# Mutational analysis of a minibinder against a bacterial HMA domain-containing protein

Target, HMA domain-containing protein: MTSVLLTVPEISCAHCAQSIVKALSPEAGVKHVSVDVDHQQVRLDFDPATISLDRVREIMEEEEYPVTEVTEVAQA

Starting binder: SLREAGRDAIEALEDLAEEVEDPAEVYVMINLIRTVIDFDLVSEETYKSLVDAFDDLKEIYKKDPSGKEAKKINDAFMAEMEKEIAARKANS

Folding the sequences together gives this model.
Amino acid sequence: MTSVLLTVPEISCAHCAQSIVKALSPEAGVKHVSVDVDHQQVRLDFDPATISLDRVREIMEEEEYPVTEVTEVAQA
Amino acid sequence: SLREAGRDAIEALEDLAEEVEDPAEVYVMINLIRTVIDFDLVSEETYKSLVDAFDDLKEIYKKDPSGKEAKKINDAFMAEMEKEIAARKANS
Repeated sequence: MTSVLLTVPEISCAHCAQSIVKALSPEAGVKHVSVDVDHQQVRLDFDPATISLDRVREIMEEEEYPVTEVTEVAQA
Repeated sequence: SLREAGRDAIEALEDLAEEVEDPAEVYVMINLIRTVIDFDLVSEETYKSLVDAFDDLKEIYKKDPSGKEAKKINDAFMAEMEKEIAARKANS
């Protein structure tokens, strides 16, 4: 299980959050999606054996929310 | 508080996700609740309706494993959110 924070500058409103959740949540291997509209970030937990970060970035680009930066969330 | 109610709803939906064959719609709802909790996307009244609908969703999946009725509840909630978002844009 990998946790990342995606920087998505195109996030501007609650509708953006809805669209992102609907695009990522059904994907196999995606476990947790949370969209921070104020900071234009998406928290994502996924299984790298099932879905790649490249695939996640591809899905986001298809929805017109390109990811500009990925930060890996360290374990406590 | 709303955060406590949201966490309880997420836990119930996580249990539901383990019981259904295709939990994709369940994960959509879980993640919407997480986002709503963090960013106050809907009114308190709509949020309480969401929490109530999750108990209903669990029972509806058990009675109808095809998920048709459960999908109707999810779609109704999504439509309610879209109405609130549109109303806020019209007023801003």

All structures and binding effects described here were predicted computationally, not measured.

## Binder helices 2 and 3 and their connecting loop

Round 1 tested S49L in binder helix 3. The variant ranked below the starting design, the initial reference, in predicted binding. S49 had made no stable contact with the target, and the leucine variant could not be placed reliably, so the contacts did not explain the loss.

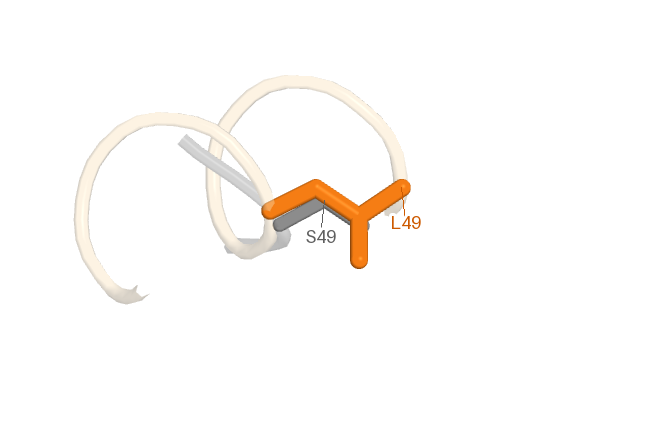
S49L overlaid on the earlier pose, with no target residue near enough to draw (in close-ups, old side chains are gray, new ones orange and target residues blue). Throughout, dashed lines are the polar contacts of just the one model drawn; the discussion ignores those that don't recur across predictions.

In round 2, the helix 2 mutations R34Q and F39V greatly reduced predicted binding. R34 had hydrogen-bonded to and rested against target H32, while F39 had covered target V35 and D36 on the same strand. No dependable binding mode emerged. The shorter side chains may have lost their reach to this strand, although their separate effects were not resolved.

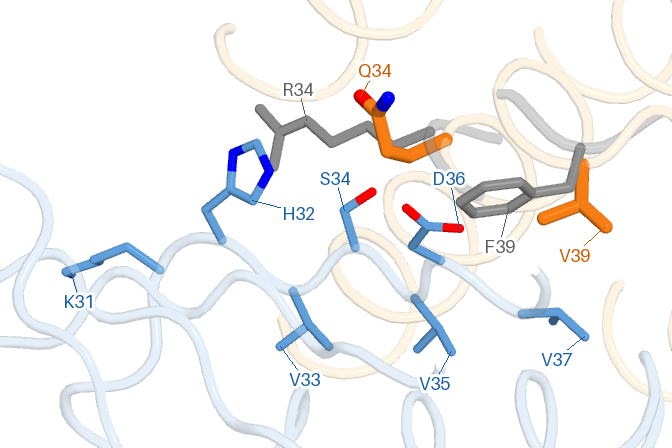
R34Q and F39V overlaid on the earlier pose, beside target K31 through V37.

Round 3 paired Y27F with R34Q, both in helix 2, and the computed verdict was much worse binding. Y27 had lain against target S25. The mutations removed its hydroxyl and the arginine group next to target H32, and the binder's placement became uncertain. Its presence in two large losses cast suspicion on R34Q, but it was not tested alone.

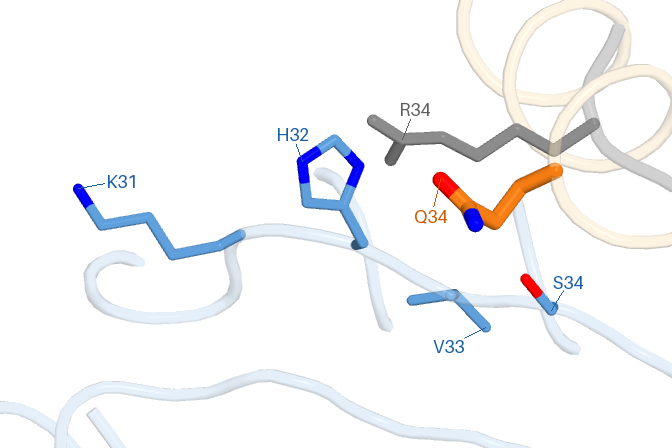
R34Q beside target K31, H32, V33 and S34.

In round 4, N31I in helix 2 was predicted to bind far worse than the reference. N31 had nestled against target V21 and V33, hydrogen-bonding to target S25 and the V33 backbone. An isoleucine side chain can form neither bond, which probably contributed to the absence of a well-defined complex.

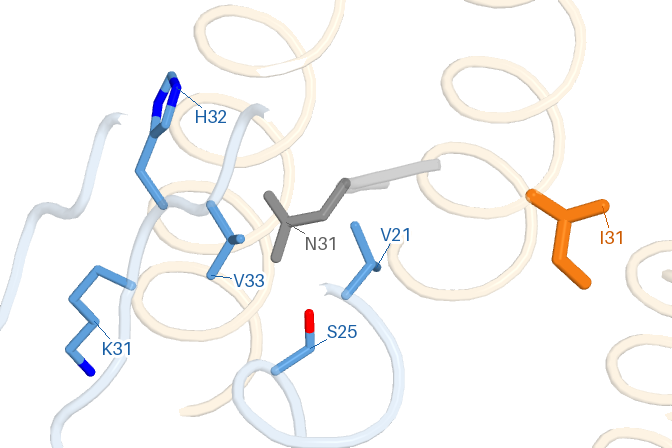
N31I overlaid on the earlier pose, near target V21, S25 and V33.

Carrying N31F and the loop mutation L41M, the round 5 variant was expected to be a weaker binder than the reference. Phenylalanine removed the hydrogen-bonding amide at position 31, and methionine replaced a leucine that had touched target A14. The loss was smaller than with N31I, but no trustworthy pose was available to show why. The starting design remained the reference.

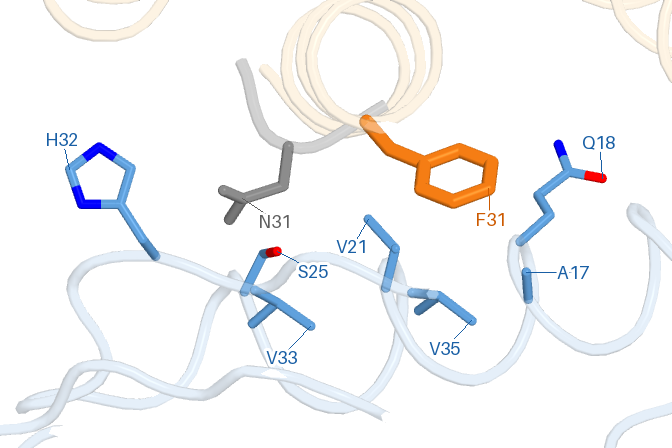
N31F among target residues including Q18, V21, S25 and V33.

Round 6 combined Y27K in helix 2 with D64Y in the loop before helix 4, and the modelled interface bound far better. K27 kept the contact with target S25 and added hydrogen bonds to the backbone of target S25 and E27. A flexible side chain ending in an amine is well suited to reaching exposed carbonyls. Position 64 had no stable target contact before or after, so Y27K offered the more direct explanation, although neither mutation was isolated.

The binder also shifted on the target. L41 reached target V37, and S49 now touched and hydrogen-bonded to target Q18. Meanwhile, N31 lost contact with target V21, and R34 and D38 lost their hydrogen bonds to target H32 and S34, respectively. This double mutant became the reference.

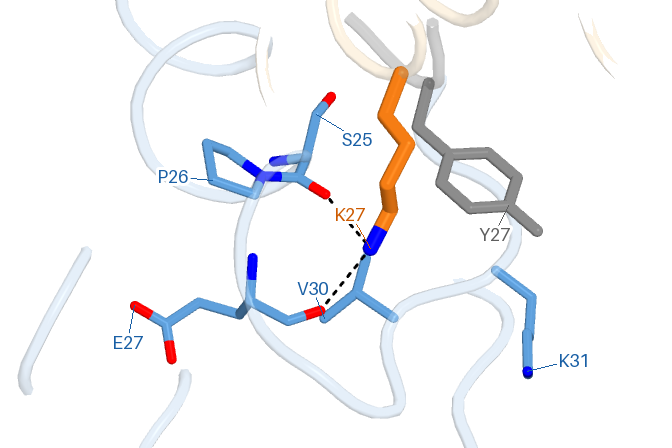
Y27K beside target S25, P26 and E27.

## The face against the target helix

Round 7 introduced N31V and L32M in helix 2, and the binder ranked far below the reference in predicted binding. N31 had still been hydrogen-bonded to target S25 and the V33 backbone, and L32 had leaned on target V21. The variant had no reliable placement. Valine's inability to replace those bonds fitted the earlier results, though methionine may also have contributed.

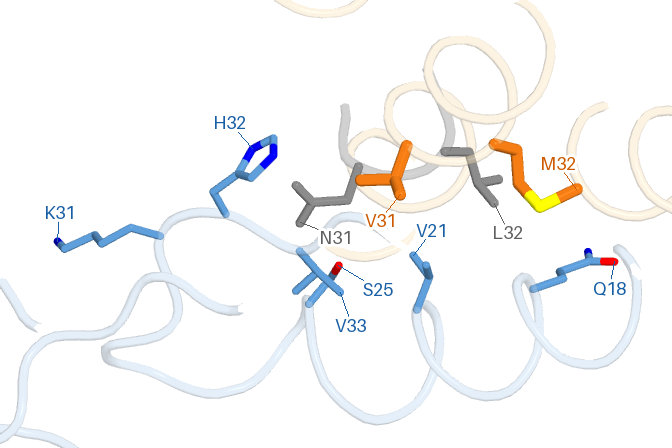
N31V and L32M near target Q18, V21, S25 and V33.

In round 8, V28R and N31Y, also in helix 2, sharply reduced computed binding. V28 had sat against target K22, so arginine may have brought like charges together, while tyrosine was probably too bulky to reproduce asparagine's hydrogen bonds. The complex was too uncertain to check either inference.

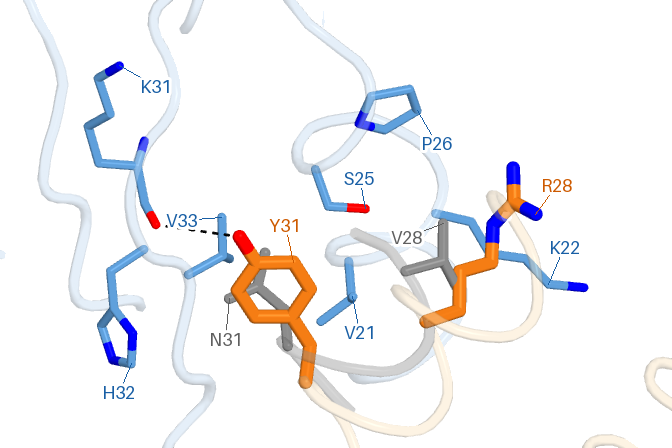
V28R and N31Y near target V21, K22, S25 and V33.

Round 9 tested T35I in helix 2 with S49N in helix 3, and predicted binding worsened greatly. T35 had touched target S34 and V35 and hydrogen-bonded to the V35 backbone. Isoleucine gave up that bond and instead contacted target A17, Q18, V21 and S34. N49 kept a hydrogen bond to target Q18 and added one to target K22. T46 also reached target Q18, while V28 lost target K22. The added contacts may not have compensated for the missing backbone bond, but S49N could also have been responsible.

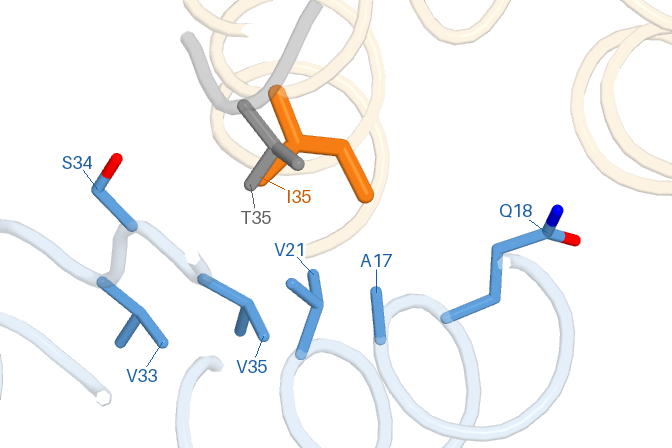
T35I between target A17, Q18 and V21 and target V33 through V35.

Round 10 applied S49L to the reference bearing Y27K and D64Y, and the variant was predicted to bind better. Leucine gave up serine's hydrogen bond to target Q18 but packed against both target A14 and Q18. N31 regained target V21, and D38 recovered its hydrogen bond to target S34, whereas K27 lost its bonds to the target backbone.

The same mutation had been unfavorable in round 1. The shift in round 6 had plausibly brought position 49 close enough for a larger nonpolar side chain to bury useful surface. S49L was carried forward in the new reference.

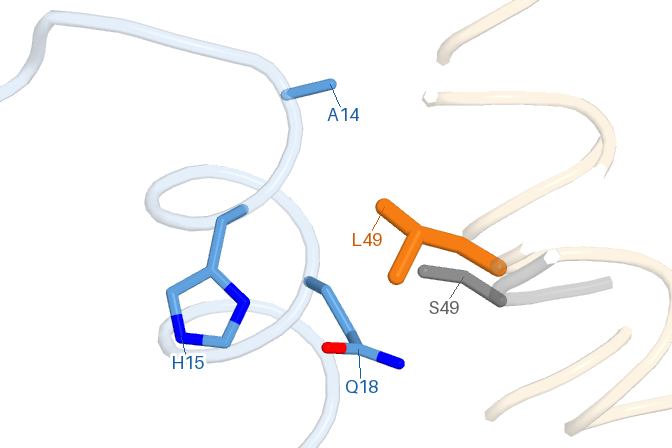
S49L against target A14, H15 and Q18.

## The interface rim and outlying positions

Carrying S66K and A86E in helix 4, the round 11 variant was expected to bind about as well as the reference. Neither position made stable target contact before or after, so the new charges probably had little to act on. They were not retained.

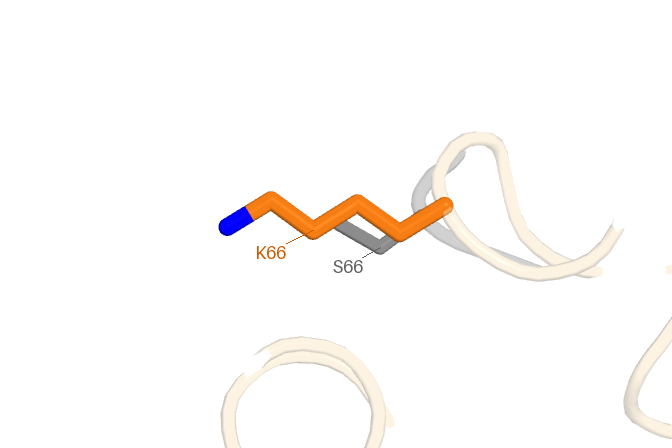
S66K, with no target residue near enough to draw.

For the helix 2 mutation K27L in round 12, the modelled interface bound worse. Both side chains rested on target S25, so the contacts alone did not explain the difference. Lysine may have helped through its charge or through the backbone hydrogen bonds seen in round 6, although these were absent from the current reference model.

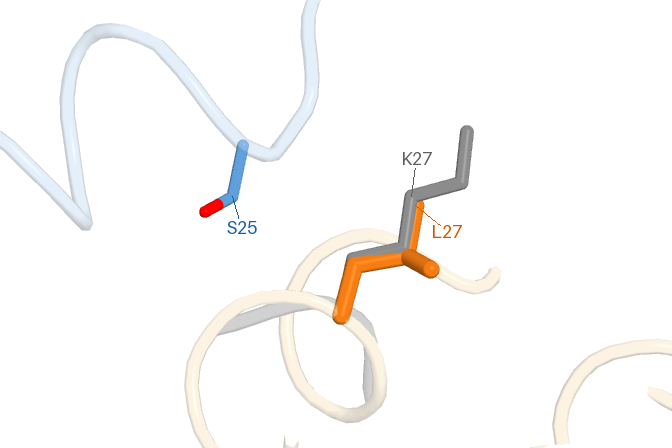
K27L beside target S25.

With F39Y in helix 2, the round 13 binder ranked alongside the reference in predicted binding. Tyrosine preserved the ring's contacts with target S34, V35 and D36 and added a hydrogen bond to target S34, while K27 regained one to the target S25 backbone. However, T35 and D38 both lost their interactions with target S34, suggesting an exchange of partners with no net gain. F39 was kept.

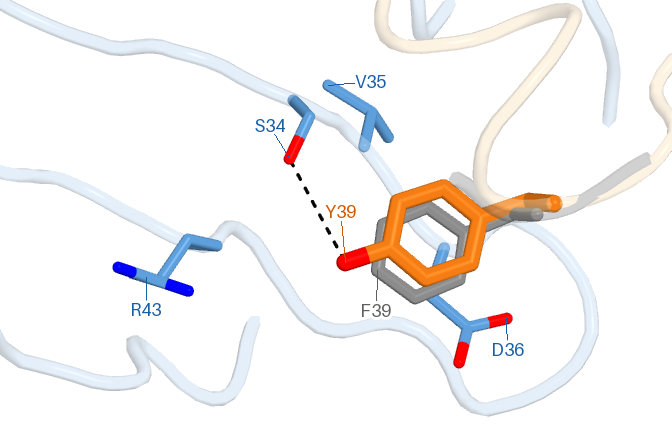
F39Y near target S34, V35, D36 and R43.

In round 14, the helix 3 mutations K48E and F54Y did essentially nothing to computed binding. Neither site engaged the target consistently in either form. Binder E45 gained packing and a hydrogen bond with target H15, but without evident benefit, and the reference was unchanged.

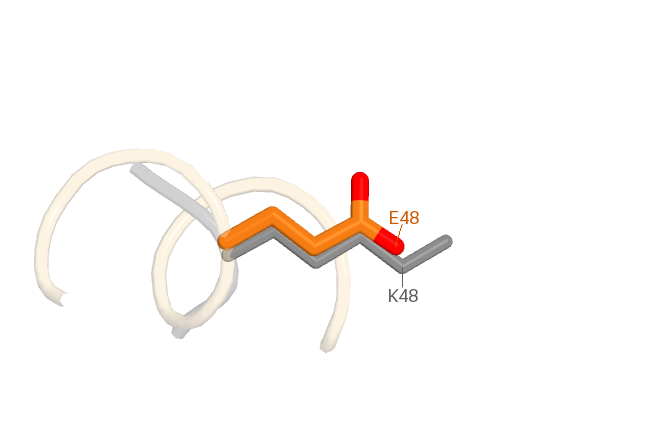
K48E, with no target residue within drawing distance.

Round 15 tested T46S in helix 3, and predicted binding held steady. Threonine and serine each only grazed target A14, so the lost methyl group probably mattered little. The K27 hydrogen bond to the target S25 backbone reappeared, again without a clear advantage. The mutation was not kept.

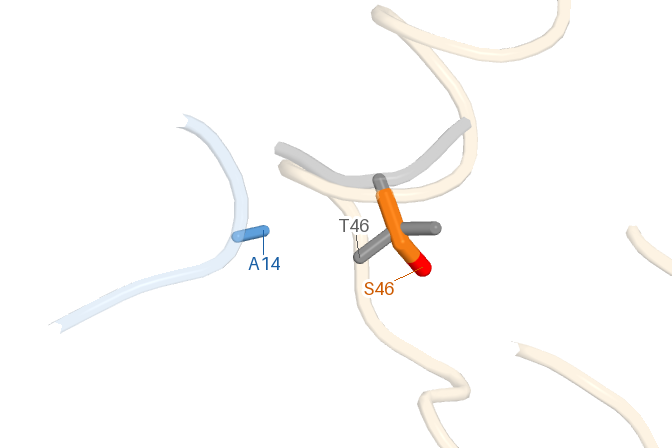
T46S near target A14.

In round 16, E14L in helix 1 together with A24L in helix 2 was predicted to bind far worse than the reference. Binder E14 had only brushed target H32, and A24 had sat against target P26. The variant could not be positioned with confidence, and these modest contacts did not account for so large a loss.

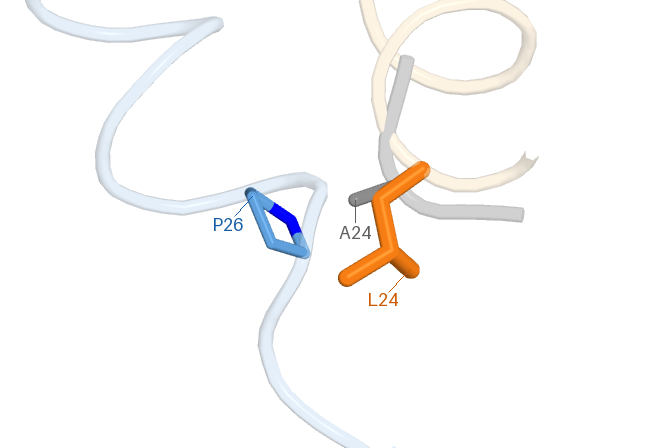
A24L beside target P26.

Carrying A24Y alone, the round 17 variant was expected to bind much like the reference and was not adopted. Tyrosine lay against P26 in the target loop, as alanine had. This tolerance argued against bulk at position 24 as the cause of the previous loss, leaving E14L, a leucine-specific effect or the combination as possibilities.

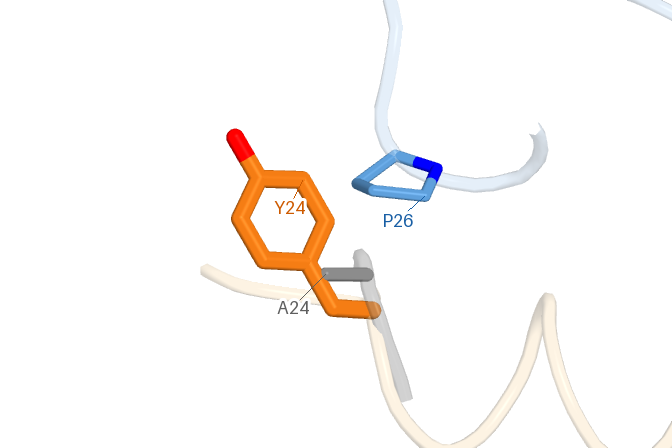
A24Y beside target P26.

## The whole interface

The best design was the round 10 variant, which carried Y27K, S49L and D64Y. It was predicted to bind far better than the starting design, and its interface was modelled with confidence.

Final binder: SLREAGRDAIEALEDLAEEVEDPAEVKVMINLIRTVIDFDLVSEETYKLLVDAFDDLKEIYKKYPSGKEAKKINDAFMAEMEKEIAARKANS

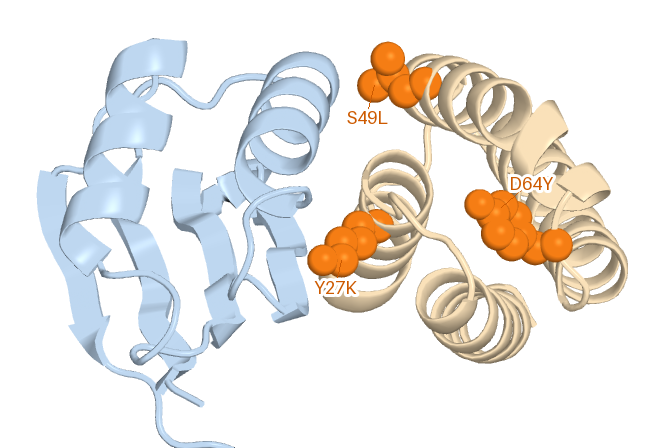
The final complex, with the target in pale blue, the binder in pale orange and side chains that differ from the start as orange spheres.

The predictions favored a binder whose helix 2 lay along the target's helix and adjacent strand, with compact polar side chains bonding to that strand's backbone. The clearest case was N31, bonded to target S25 and V33: every variant with an aliphatic or aromatic replacement fared worse, although only N31I was tested alone. T35, bonded to target V35, appeared to play a similar part, on the evidence of a double mutant.

Around this center, the models preferred lysine to leucine at position 27, beside target S25. Paired mutations gave more tentative support for keeping a long arginine at 34 against target H32 and nonpolar V28 and L32 against the target helix. Either phenylalanine or tyrosine served at 39, over target S34 through D36. L41 and L49 supplied nonpolar cover around target A14, with L49 favored only once Y27K and D64Y were present.

The predictions argued against trading the central hydrogen bonds for hydrophobic bulk, shortening R34 and F39 together, or pairing E14L with A24L. The charge changes tried outside the interface, and the extra hydrogen bonds to target H15 or from Y39, brought no clear predicted gain.